Mutations in a nanobody designed against a Xanthomonadaceae DUF4123 protein

The target was a DUF4123 domain-containing protein from Xanthomonadaceae, possibly a single domain of it: MDYALIDAAASPDAAPALQPYMEAGLARSLFERQPESSLADAGPWLVVLDGHAGLRHLLHVMDRRPGAVARLGADVGFEALFDHLEGCLDLRLADGSLAMFRFWDGRALYRVWQLLTPAQRKAFFGPVTRWSVRLQGQMWELDRSQLETSDA

The starting binder was a nanobody (VHH), numbered sequentially along its chain: QVQLVESGGGSVQAGGSLRLSCAASGVTSSIAAMGWFRQAPGKQREFVAAILLRDGSTYYADSVKGRFTITRDNAKNTMYLQMDSLKPEDTAVYYCNANVRVGRRTLKRYWGQGTQVTVSS

All structures and binding changes were computed predictions, and none was measured.

1. L52W in the binder gave a mutant predicted to bind far more poorly than the baseline, at this stage the starting design. L52, in CDR2, had rested against the helical target residues P20, E23 and A24, whereas the mutant could not be placed reliably on the target. The large indole ring probably did not fit a space suited to leucine.

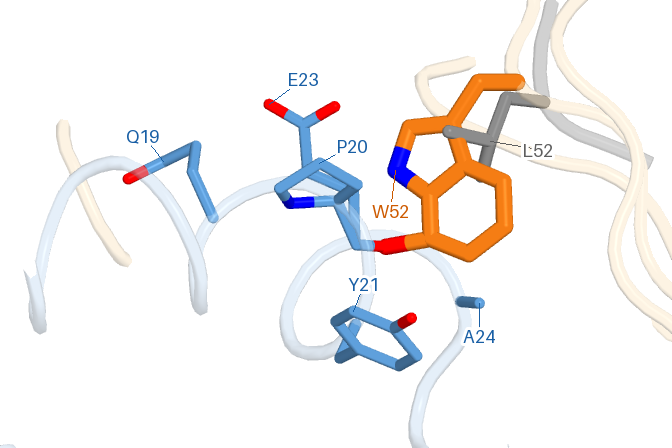
L52W beside target P20, E23 and A24, with the old side chain gray, the new one orange and the target's residues blue. The close-ups each come from a single predicted structure, whose polar contacts are dashed; the text goes by what most predictions agree on, which may be fewer bonds.

2. The predicted outcome of N99Y, R105K, L107D and R109S, all in CDR3, was a large loss, with no dependable binding mode. In the baseline, N99 hydrogen-bonded to the backbone of target E23 and A24, L107 lay against M22 and E23, and R109 formed a salt bridge with E79. Binder R105 paired with target D41, touched A40 and hydrogen-bonded to the S37 backbone. Aspartate near E23 may have been repelled, but no mutation could be singled out.

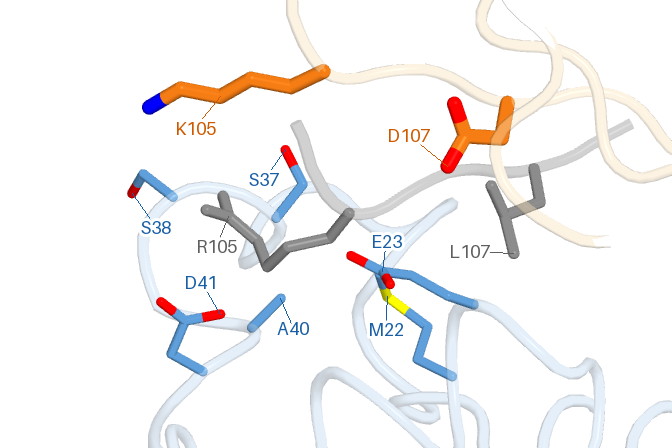
R105K and L107D, laid onto the earlier design's pose, near target M22, E23, S37, A40 and D41.

3. The modelled interaction of the L52E and Y59V mutant lost much strength against the baseline, and its position on the target was uncertain. These CDR2 residues had covered neighboring parts of the target helix, L52 at P20, E23 and A24, and Y59 at Y21. A negative charge beside E23, the removal of an aromatic ring, or both could have been responsible.

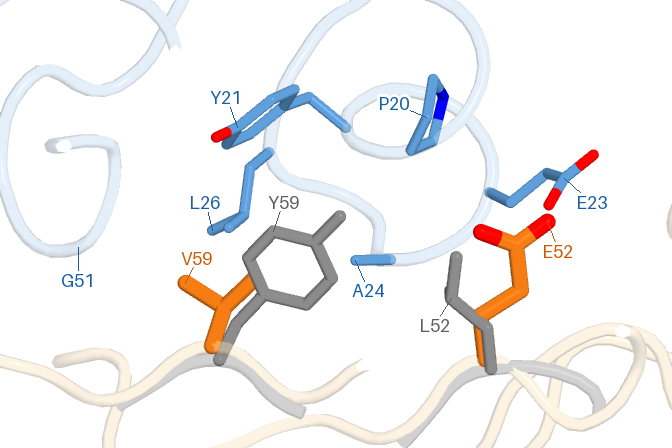
Y59V and L52E, laid onto the earlier design's pose, near target P20, Y21, E23 and A24.

4. R109K likely made a much poorer binder than the baseline. The CDR3 arginine had formed a salt bridge with target E79, and no convincing complex emerged with lysine. Since the charge was preserved, arginine's longer reach or broad guanidinium group may have mattered.

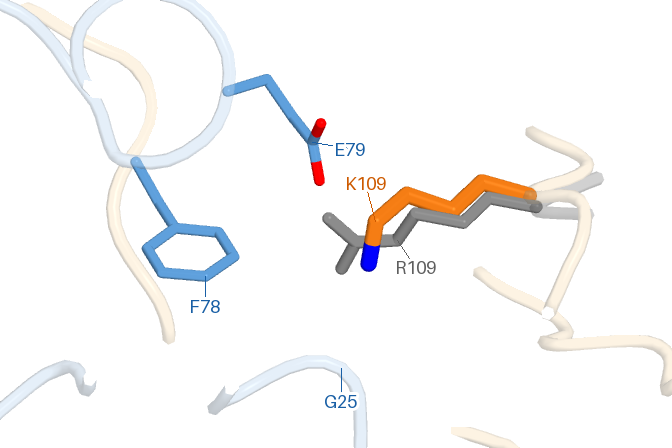
R109K with target G25, F78 and E79.

5. For A32Y, R54T, R104Y and R109I together, the computed result was a steep loss of engagement, leaving the binding mode unresolved. A32 in CDR1 had touched target E23, R54 in CDR2 had formed a salt bridge with it, and R109 had paired with E79; R104 in CDR3 had no stable partner. Crowding by the tyrosine at 32 and the removal of positive charges were plausible but inseparable causes.

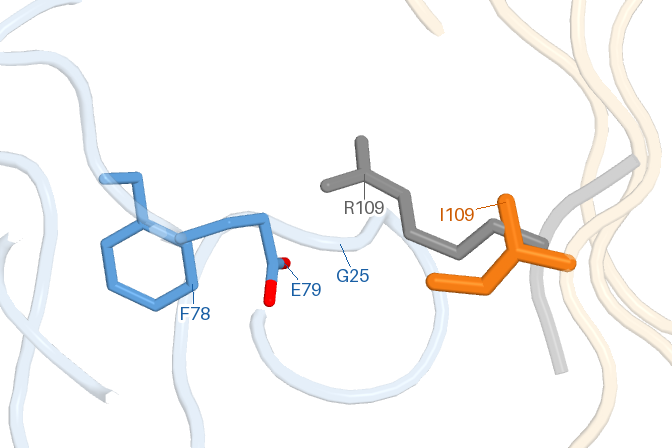
R109I, laid onto the earlier design's pose, near target G25, F78 and E79.

6. The interaction made by the A50Y and R105K mutant was predicted to weaken sharply relative to the baseline, and no trustworthy placement was found. A50 in CDR2 had only grazed target A24, while R105 had engaged S37, A40 and D41. Tyrosine may have lacked room, or lysine may have replaced arginine poorly.

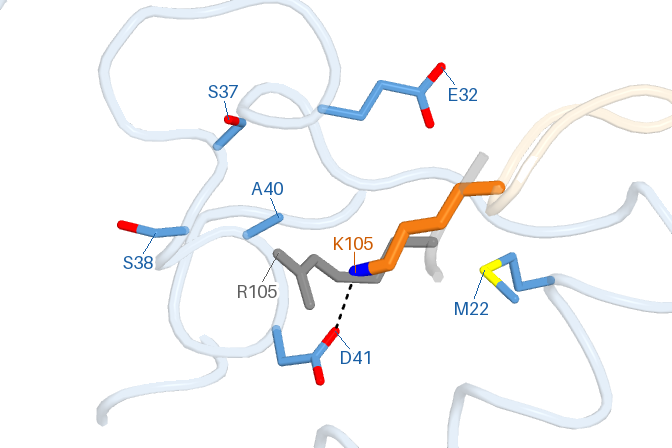
R105K with target S37, A40 and D41.

7. K108R in CDR3 was expected to give a far poorer binder than the baseline. K108 had made no lasting contact with the target, yet this conservative exchange left the complex ill defined. The contacts did not explain the result.

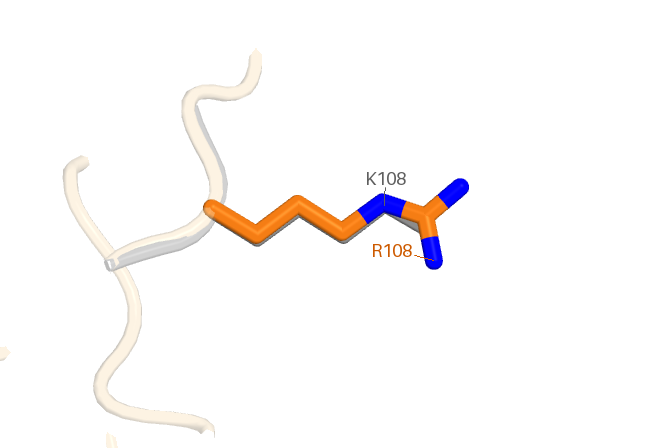
K108R, with no target residue close enough to be drawn.

8. The modelled outcome of R54Y with N99R was a severe loss, again without a reliable pose. Binder R54 had paired with the side chain of target E23, and N99 had hydrogen-bonded to the backbone of E23 and A24. Arginine might seem suited to this acidic site, but was perhaps too long for a close approach to the backbone; its effect could not be separated from that of R54Y.

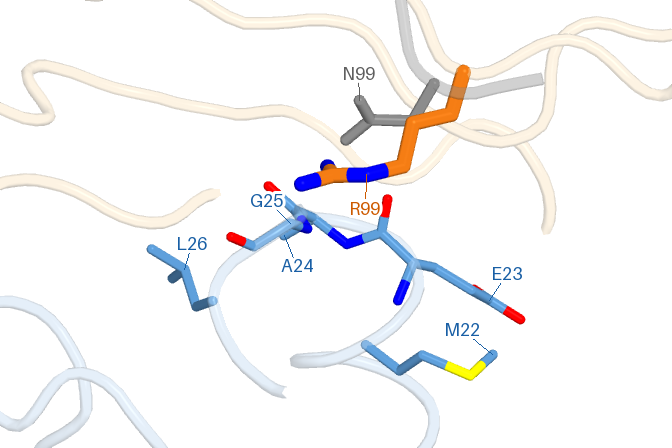
N99R, laid onto the earlier design's pose, near target M22, E23, A24 and G25.

9. The mutant combining R54K, R104P, T106S and L107V gained predicted strength over the baseline and replaced it. In CDR3, S106 settled against target E32, which threonine had only brushed, and P104 lightly touched Q19, where arginine had had no steady partner. However, K54 gave up the salt bridge with E23, V107 met M22 and E23 more faintly than leucine had, and binder R105 lost its contacts with S37 and A40. The contacts therefore explained the gain poorly, although a reshaped CDR3 loop may have contributed.

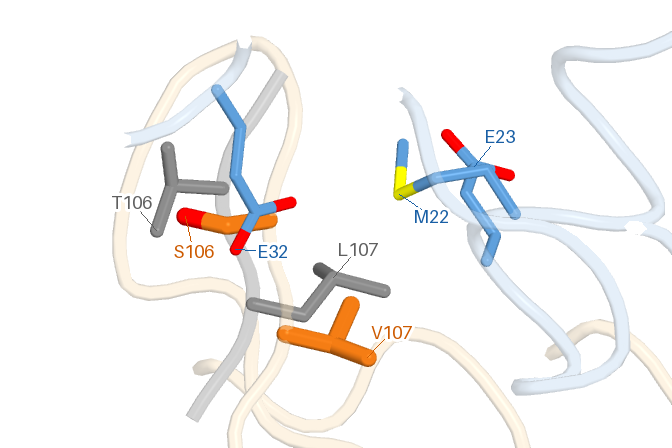
L107V and T106S with target M22, E23 and E32.

10. R105Y likely produced a better binder than the baseline, and was carried forward. The arginine had been confined to target D41, with which it formed a salt bridge. Tyrosine stayed against D41 and also reached the helical A15 and Q19 and the strand residue W45. Binder A50 now packed against target A24, and P104 made a backbone hydrogen bond with Q19. An aromatic ring covering this partly nonpolar patch was apparently worth more than the ion pair.

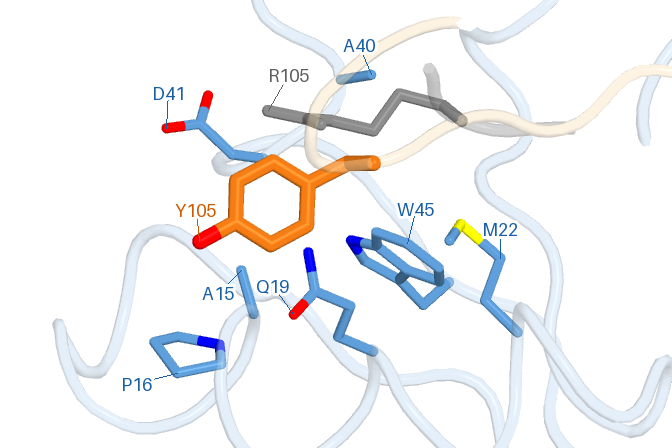
R105Y with target A15, Q19, D41 and W45.

11. The predicted effect of N99Q on engagement of the target was a large loss. N99 had hydrogen-bonded to the backbone of target E23, whereas the glutamine mutant had no credible pose. The amide was retained and only a methylene added, suggesting that this position required a precise length, in keeping with the earlier mutants carrying tyrosine or arginine there.

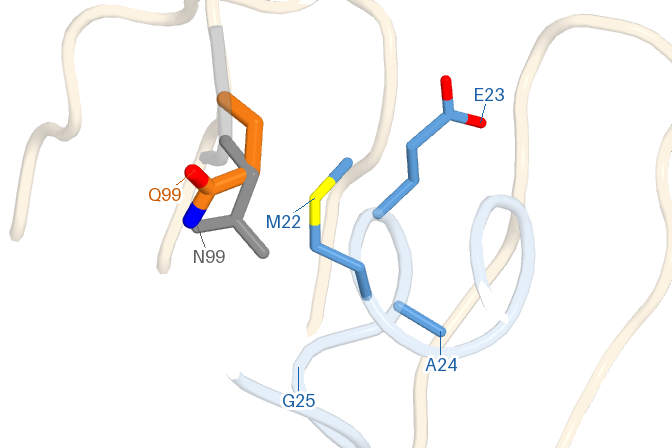
N99Q, laid onto the earlier design's pose, near target M22, E23, A24 and G25.

12. The computed interaction of the L52F and V107A mutant fell far below that of the baseline, and its orientation could not be established. Binder L52 had lain against target P20 and A24, and V107 against M22. Both replacements were nonpolar, so the cause was more likely shape: excess bulk at 52, too little at 107, or both.

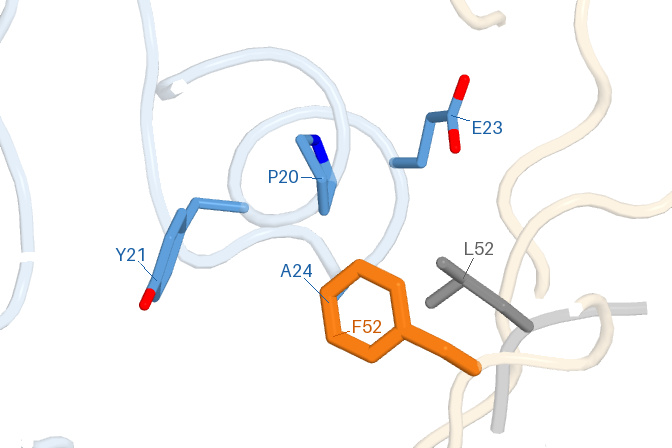
L52F with target P20, Y21, E23 and A24.

13. R101N with P104R in CDR3 gave a mutant predicted to bind better than the baseline, and both mutations were kept. N101 exchanged the salt bridge with target E23 for a hydrogen bond and close packing. The restored R104 retained the backbone hydrogen bond with Q19 and added a salt bridge with D41, the partner that position 105 had earlier paired with. Binder A33 also came against E23, and framework K65 hydrogen-bonded to the backbone of target G51. A closer fit and the recovered ion pair may both have helped, but neither mutation was tested alone.

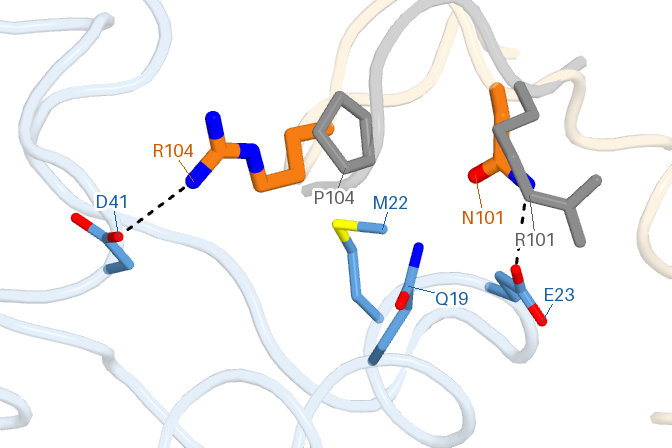
P104R and R101N with target Q19, E23 and D41.

14. The expected outcome of L52P, R104W, Y105W and S106M was a heavy loss, with no well-defined complex. In the baseline, L52 contacted target P20, E23 and A24, R104 bonded to Q19 and D41, Y105 covered A15, Q19, A40, D41 and W45, and S106 touched E32. Proline may have distorted CDR2, while the bulkier CDR3 residues may have crowded the site and removed its positive charge.

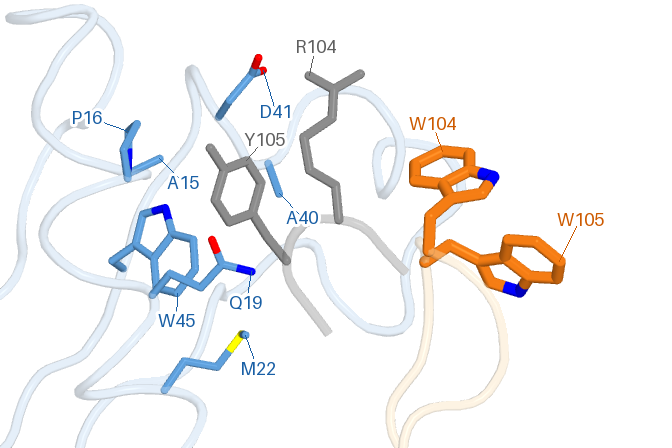
Y105W and R104W, laid onto the earlier design's pose, near target A15, Q19, D41 and W45.

15. The interaction made by the L52V and V107A mutant lost considerable predicted strength against the baseline, and no firm pose was obtained. Both mutations shortened nonpolar side chains, L52 facing target P20, E23 and A24, and V107 facing M22. Gaps along the helix were a plausible cause, though V107A, shared with mutant 12, could have accounted for both results.

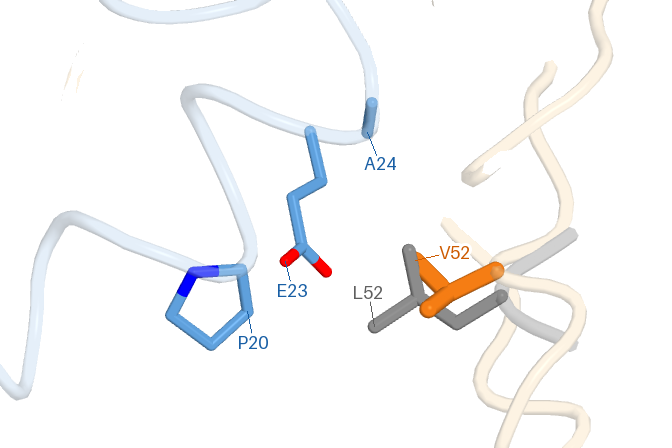
L52V with target P20, E23 and A24.

16. Y105M likely made a far poorer binder than the baseline. Methionine still touched target D41 and W45, but lost the tyrosine's contacts with A15, Q19 and A40. Binder R104 also lost its backbone hydrogen bond with Q19, and N101 its packing against E23, while R109 left target R28 and regained a salt bridge with E79. The rigid ring had probably both filled the patch and held the surrounding loop in place.

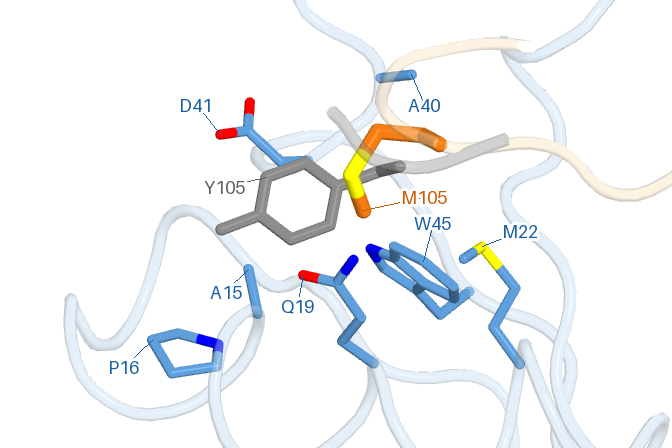
Y105M with target A15, Q19, A40, D41 and W45.

The best design was mutant 13, which differed from the start by R54K, R101N, R105Y, T106S and L107V. It was predicted to bind far better than the starting nanobody, although its modelled interface was only moderately confident.

Its sequence was: QVQLVESGGGSVQAGGSLRLSCAASGVTSSIAAMGWFRQAPGKQREFVAAILLKDGSTYYADSVKGRFTITRDNAKNTMYLQMDSLKPEDTAVYYCNANVNVGRYSVKRYWGQGTQVTVSS

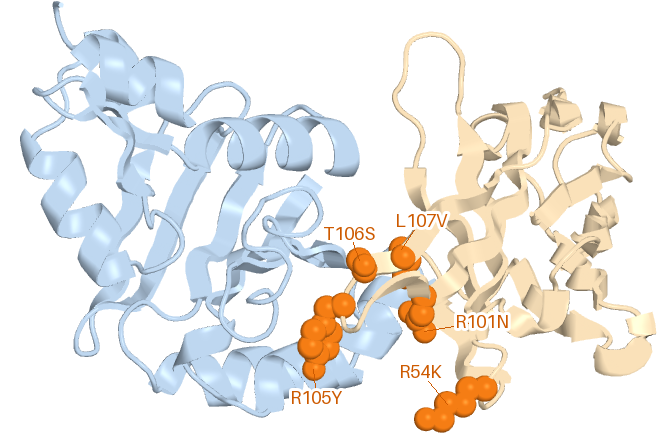
The whole final complex, with the target pale blue, the binder pale orange and side chains that differ from the start as orange spheres.

The predictions favored a close fit to the target helix from Q19 to A24. This meant leucine at binder position 52, a short asparagine at 99 for the E23 backbone, and, on the weaker evidence of combined mutations, small residues at 32 and 50, tyrosine at 59, asparagine at 101 and valine at 107. On the adjoining patch of target A15, Q19, A40, D41 and W45, they favored tyrosine at 105 over arginine or methionine, with R104 supplying the charge for D41. Arginine was preferred to lysine at 109, and finally paired with target E32 next to binder S106. Framework residues F47, D62 and K65 extended the interface to target L26, D50 and G51, but were never varied.

The predictions argued against added bulk at 52, a longer side chain at 99, loss of the ring at 105 and, less conclusively, alanine at 107 or acidic residues near target E23. Conservative exchanges were not necessarily safe, as R109K and K108R showed. Salt bridges, by contrast, were given up in each improved mutant, suggesting that the modelled target rewarded well-fitted side chains more than additional positive charge.